# Substitutions in a minibinder against an HPt domain-containing protein

The starting design was a 66-residue minibinder that laid two helices against a largely helical surface of its target, an HPt domain-containing protein from Pseudomonadota.

Target sequence: MSEPQNPGSPGATPPSAPAGLDAVALGRLRELDPDGRHGVLQRVLTAFETSLSRMLVQLAAEREGGNAAVVAGVAHTLKSSSASVGALELARACAEVEHRLRTGEPGSLGGDIERLTLAGESALATVRAMLRP

Starting binder sequence: PLSKKEKREILEFLKSFFVNDAKELIKELEKADDDDDDADELKEDIAKAMSLLDLLEKIMEEKFKQ

The binder's Leu2, in the opening loop, and Lys7, Ile10, Leu11 and Leu14, in the first helix, covered a target patch formed by Arg28, Leu29, Glu31 and Leu32. Further along, Phe13, Phe17 and Phe18 met target Ala47, Thr77, Ser80 and Ser81, and Leu25 reached target Arg54. In the second helix, Asp45 formed a salt bridge with that arginine, while Leu52, Ile59 and Leu55 rested on target His38, Val40, Arg43 and Val44. All structures and binding effects described here were computed and await experimental testing.

## 1. Position 52

Our model suggested that arginine in place of Leu52 hindered recognition of the target. The leucine had lain against target Arg43 and Val44, and the candidate could not be placed reliably. A positive charge probably suited neither the nonpolar valine nor the neighbouring arginine.

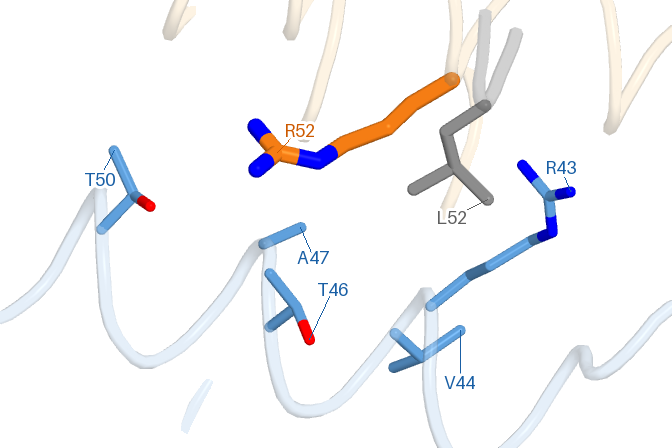
Arginine (orange) in place of Leu52 (gray), with target Arg43 and Val44 among the residues in blue. In every panel, a dashed line is a polar contact in that particular model; a bond that most other predictions lack is treated as absent in the text.

## 2. Positions 20 and 52

Lysine in place of Asn20, with tryptophan in place of Leu52, made predicted binding weaker. Asn20 had only grazed target Thr77, and no dependable binding mode emerged for the candidate. Tryptophan may have been too bulky for the leucine's site, although the lysine could also have contributed.

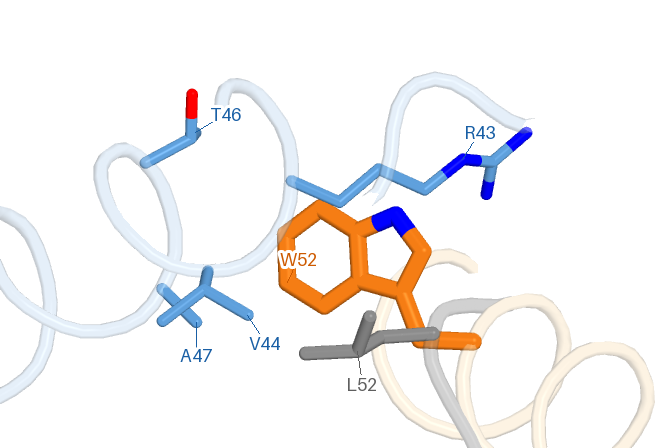
Tryptophan in place of Leu52, near target Arg43 and Val44.

## 3. Position 10

Against the parent sequence, still the starting design, aspartate in place of Ile10 likely lost on binding. The isoleucine had contacted target Arg28 and Leu32, whereas the candidate's placement was uncertain. Any attraction to the arginine apparently failed to repay the cost of setting a carboxylate against a leucine.

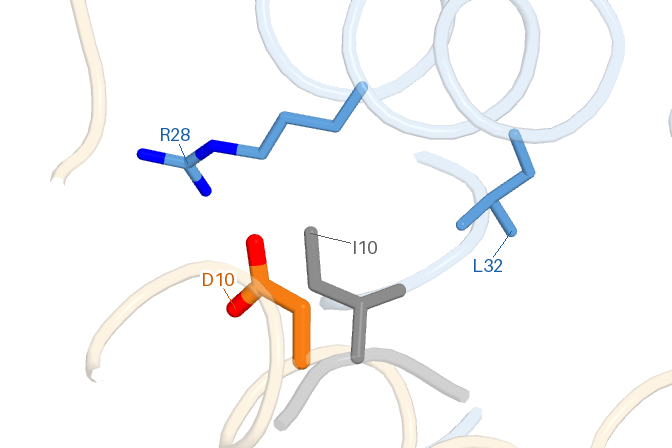
Aspartate in place of Ile10, with target Arg28 and Leu32.

## 4. Positions 14 and 59

When glycine in place of Leu14 and serine in place of Ile59 were introduced, the computed verdict for binding was impairment. Leu14 had touched target Leu29, and Ile59 target His38 and Val40; the new complex was too uncertain to interpret. Both substitutions removed nonpolar surface, and glycine tends to destabilise helices, so either could have been responsible.

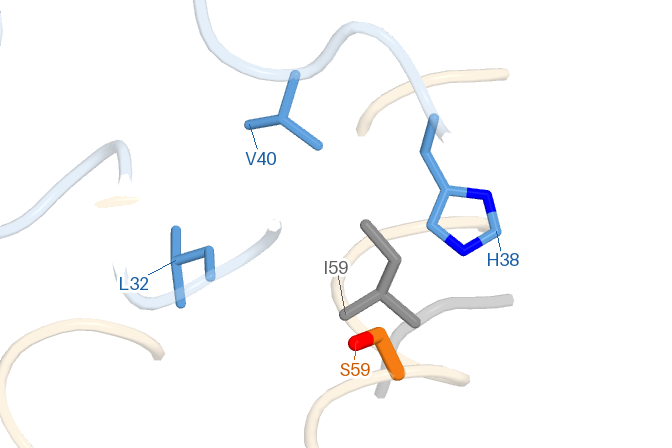
Serine in place of Ile59, near target His38 and Val40.

## 5. Positions 45 and 62

Phenylalanine in place of Asp45 and lysine in place of Glu62, compared with the parent sequence, produced looser predicted binding. No reliable arrangement was found. Losing the aspartate's contact with target Thr50 and its salt bridge to Arg54 was a plausible cause, but the charge reversal at position 62, on the fringe of target His38, was not tested separately.

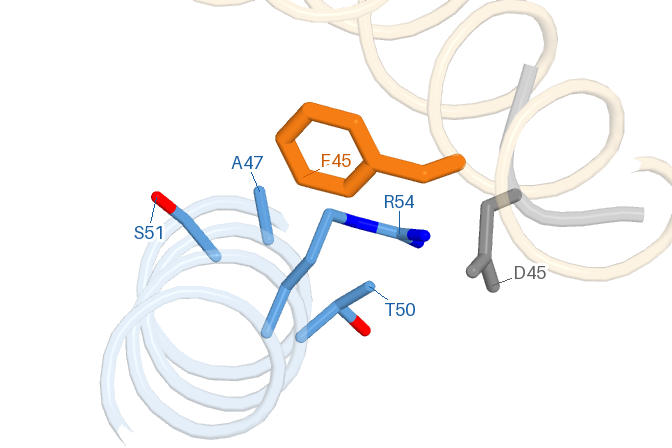
Phenylalanine in place of Asp45, near target Thr50 and Arg54.

## 6. Position 63

The candidate with arginine in place of Lys63 was set against the parent sequence, and its modelled binding was indistinguishable. Lysine had skimmed target Leu32 and Pro34, and arginine settled more closely on Pro34. This peripheral contact seemed to add little, and the substitution was not kept.

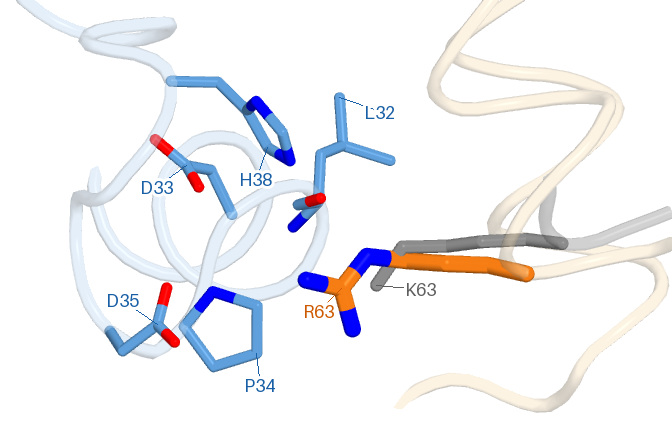
Arginine in place of Lys63, near target Leu32 and Pro34.

## 7. Position 21

Our model suggested that leucine in place of Asp21 greatly enhanced recognition of the target. Aspartate had scarcely reached target Ser51, whereas leucine fitted against both Ala47 and Ser51. These small residues probably left room for a nonpolar side chain where a charge was costly to bury. Binder Phe13 and Phe17 also gained contacts, although Asp45 lost its salt bridge and Ile59 its contact with target His38. This candidate became the parent sequence.

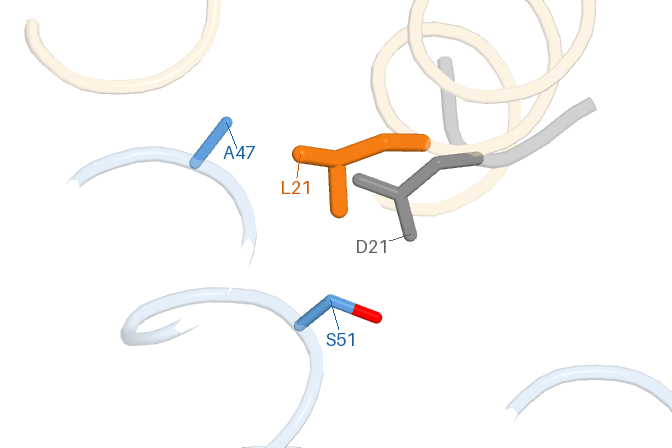
Leucine in place of Asp21, with target Ala47 and Ser51.

## 8. Positions 13 and 17

Glutamate in place of Phe13, with alanine in place of Phe17, made predicted binding essentially no different. Position 13 exchanged packing against target Ser80, Ser81 and Ser84 for a salt bridge to Arg28. Position 17 gave up target Ala47, Phe48 and Ser51 and lay against Ser80 and Ser81. New contacts elsewhere, including binder Phe18 with target Phe48, may have compensated for the missing rings. Neither substitution was retained.

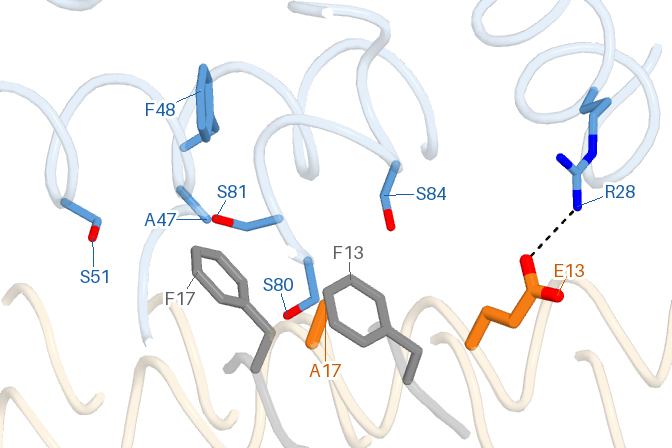
Glutamate in place of Phe13 and alanine in place of Phe17, near target Arg28, Phe48, Ser80 and Ser81.

## 9. Position 10

Against the parent sequence, leucine in place of Ile10 likely won on binding. It preserved the contacts with target Arg28 and Leu32 and added Leu29. Leucine branches further from the backbone, which may have fitted this patch better, and it was carried forward.

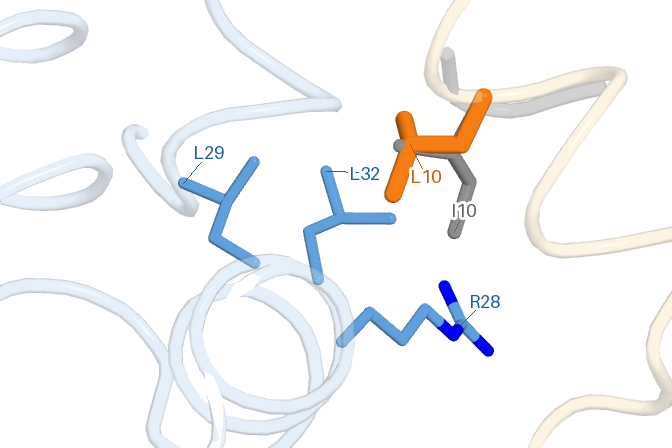
Leucine in place of Ile10, with target Arg28, Leu29 and Leu32.

## 10. Positions 1 and 2

With serine in place of Pro1 and methionine in place of Leu2, the computed verdict for binding was improvement. The contacts did not explain why: position 1 still brushed target Glu31, and position 2 still lay against Arg28 and Glu31, keeping its backbone hydrogen bond to the latter. Both substitutions entered the parent sequence.

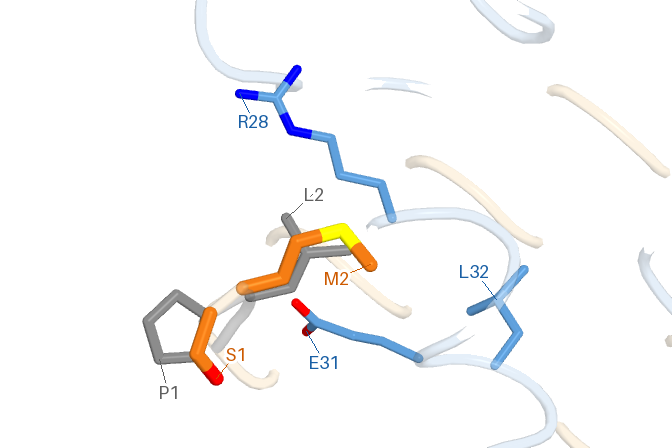
Serine in place of Pro1 and methionine in place of Leu2, near target Arg28 and Glu31.

## 11. Positions 13 and 25

Tyrosine in place of Phe13 and glycine in place of Leu25 produced much looser predicted binding than the parent sequence. Tyrosine stayed against target Ser80 and Ser84 and hydrogen-bonded to the backbone of Ser80 and Ser81. Glycine lost the leucine's packing against target Thr50 and Arg54. That loss, or a less stable helix, offered an explanation, though a cost from the tyrosine could not be excluded.

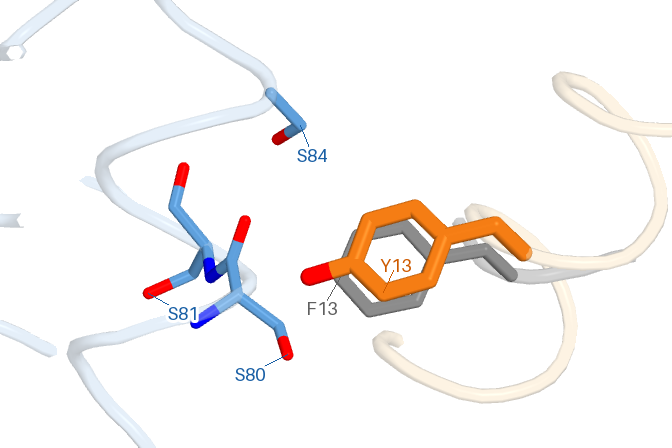
Tyrosine in place of Phe13, with target Ser80, Ser81 and Ser84.

## 12. Position 32

When the candidate with valine in place of Ala32 was set against the parent sequence, its modelled binding was indistinguishable. Neither side chain at this loop position made lasting contact with the target, and alanine remained.

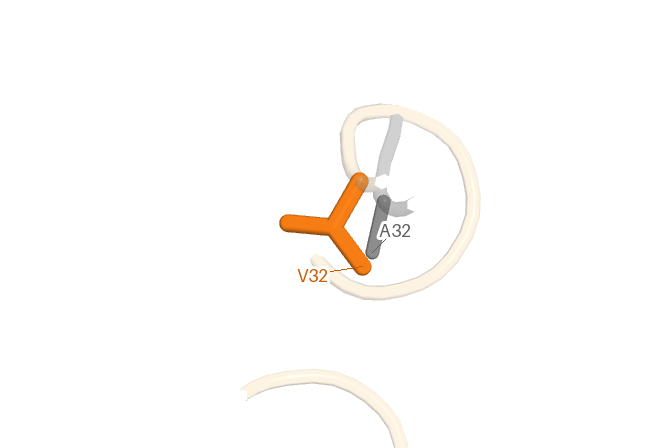
Valine in place of Ala32, with no target residue close enough to draw.

## 13. Positions 28 and 55

Our model suggested that aspartate in place of Glu28, with isoleucine in place of Leu55, enhanced recognition of the target. The shorter acid kept the salt bridge to target Arg54 without packing against it. Isoleucine held target His38 and Arg43 but not Val40, while binder Ile59 regained target His38. That recovered contact may have helped, but neither substitution could be credited alone. Both were carried forward.

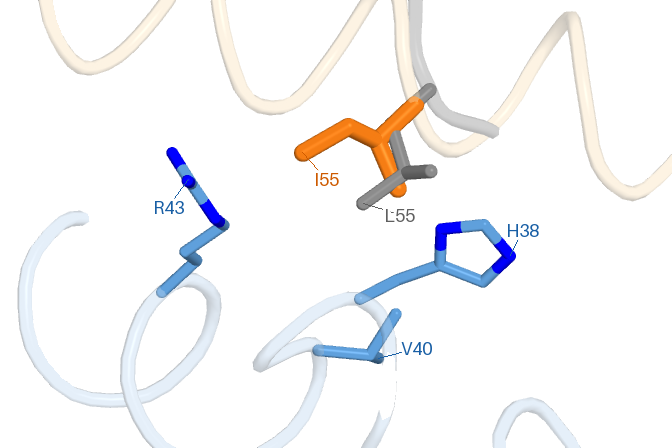
Isoleucine in place of Leu55, with target His38, Val40 and Arg43.

## 14. Positions 59 and 60

Lysine in place of Ile59, with histidine in place of Met60, made predicted binding far weaker. Position 59 lost its hold on target His38, while position 60 had no stable contact before or after. Binder Leu25 and Asp45 also left target Thr50, and Phe17 traded target Thr77 for Ala47, suggesting a wider shift in the interface.

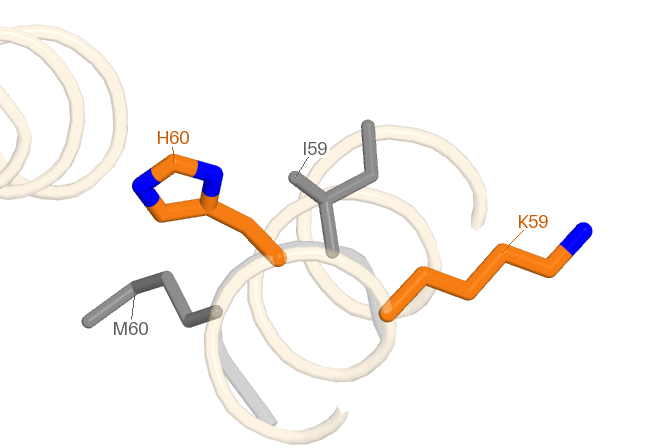
Lysine in place of Ile59 and histidine in place of Met60, with the old binder overlaid on the new pose and no target residue near enough to draw.

## 15. Position 24

Against the parent sequence, alanine in place of Glu24 likely tied on binding. The glutamate's packing and salt bridge with target Arg54 disappeared, while binder Glu62 gained a bridge to target Arg37. The lost pairing was perhaps offset, or redundant with binder Asp28. Glutamate was retained.

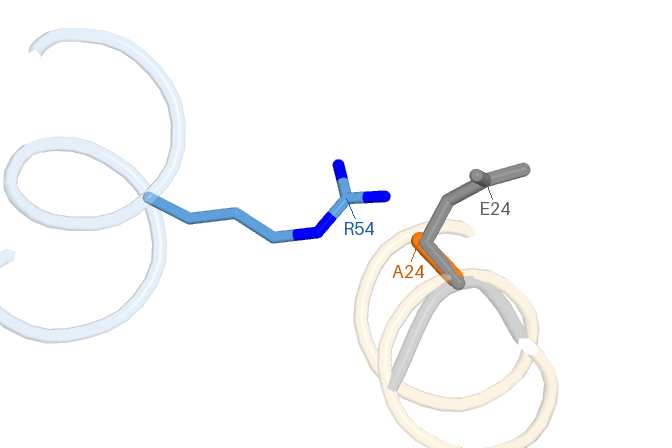
Alanine in place of Glu24, with target Arg54.

## 16. Position 61

When arginine in place of Glu61 was introduced, the computed verdict for binding was no appreciable change. Neither residue at this second-helix position engaged the target consistently, which probably explained the tolerance of a reversed charge. The parent sequence stood.

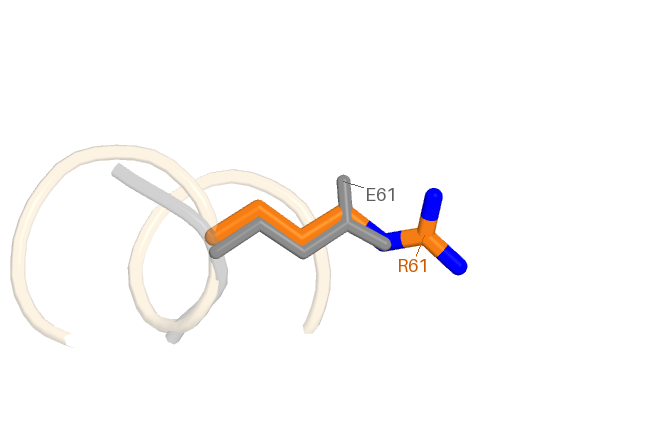
Arginine in place of Glu61, with no target residue within drawing range.

## 17. Position 59

Lysine in place of Ile59 alone, compared with the parent sequence, produced much looser predicted binding. The lysine touched target His38, hydrogen-bonded to the backbone of Leu32 and formed a salt bridge with Asp33, while binder Phe17 again lost target Thr77. The polar contacts may not have repaid the cost of stripping water from the charge. Lysine thus sufficed for a large loss without the histidine at position 60.

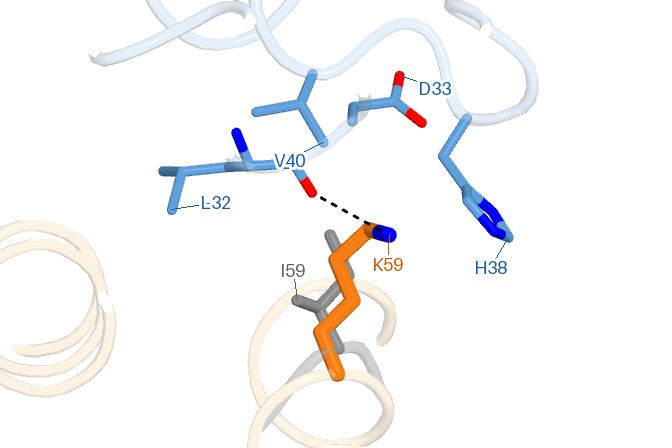
Lysine in place of Ile59, with target Leu32, Asp33, His38 and Val40.

## The resulting design and the target's preferences

The best design was candidate 13, which was predicted to bind far better than the start. It had accumulated Ser1, Met2, Leu10, Leu21, Asp28 and Ile55.

Final binder sequence: SMSKKEKRELLEFLKSFFVNLAKELIKDLEKADDDDDDADELKEDIAKAMSLLDILEKIMEEKFKQ

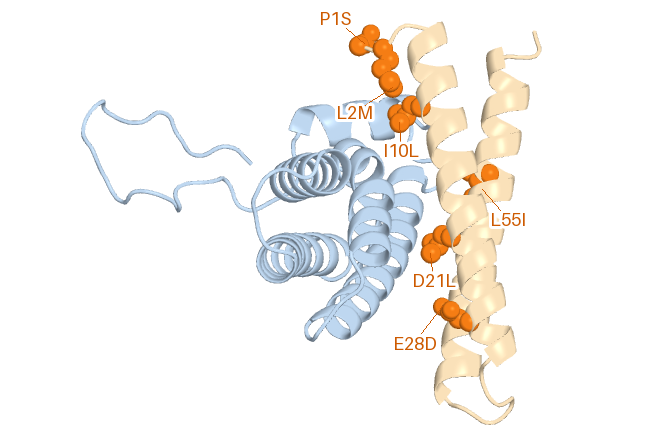
The final complex, with the target in pale blue, the binder in pale orange and the substituted side chains as orange spheres.

The predictions favoured nonpolar side chains along both binder helices. The clearest preferences were for leucine at position 21, against target Ala47 and Ser51, and at position 10, against target Arg28 and Leu32. On the second helix, Leu52, Ile55 and Ile59 suited the surface around target His38, Arg43 and Val44. Serine with methionine at positions 1 and 2 was favoured only as a pair, as was Ile55 with Asp28, which supplied an acid for target Arg54. The phenylalanines at positions 13 and 17 lay in the interface but could be replaced together.

The predictions disfavoured aspartate at positions 10 and 21, arginine at 52 and lysine at 59, even when that lysine made new polar contacts. Paired substitutions argued less directly against glycine at 14 or 25, phenylalanine at 45, tryptophan at 52 and serine at 59, while those tried at 32, 61 and 63 made little difference.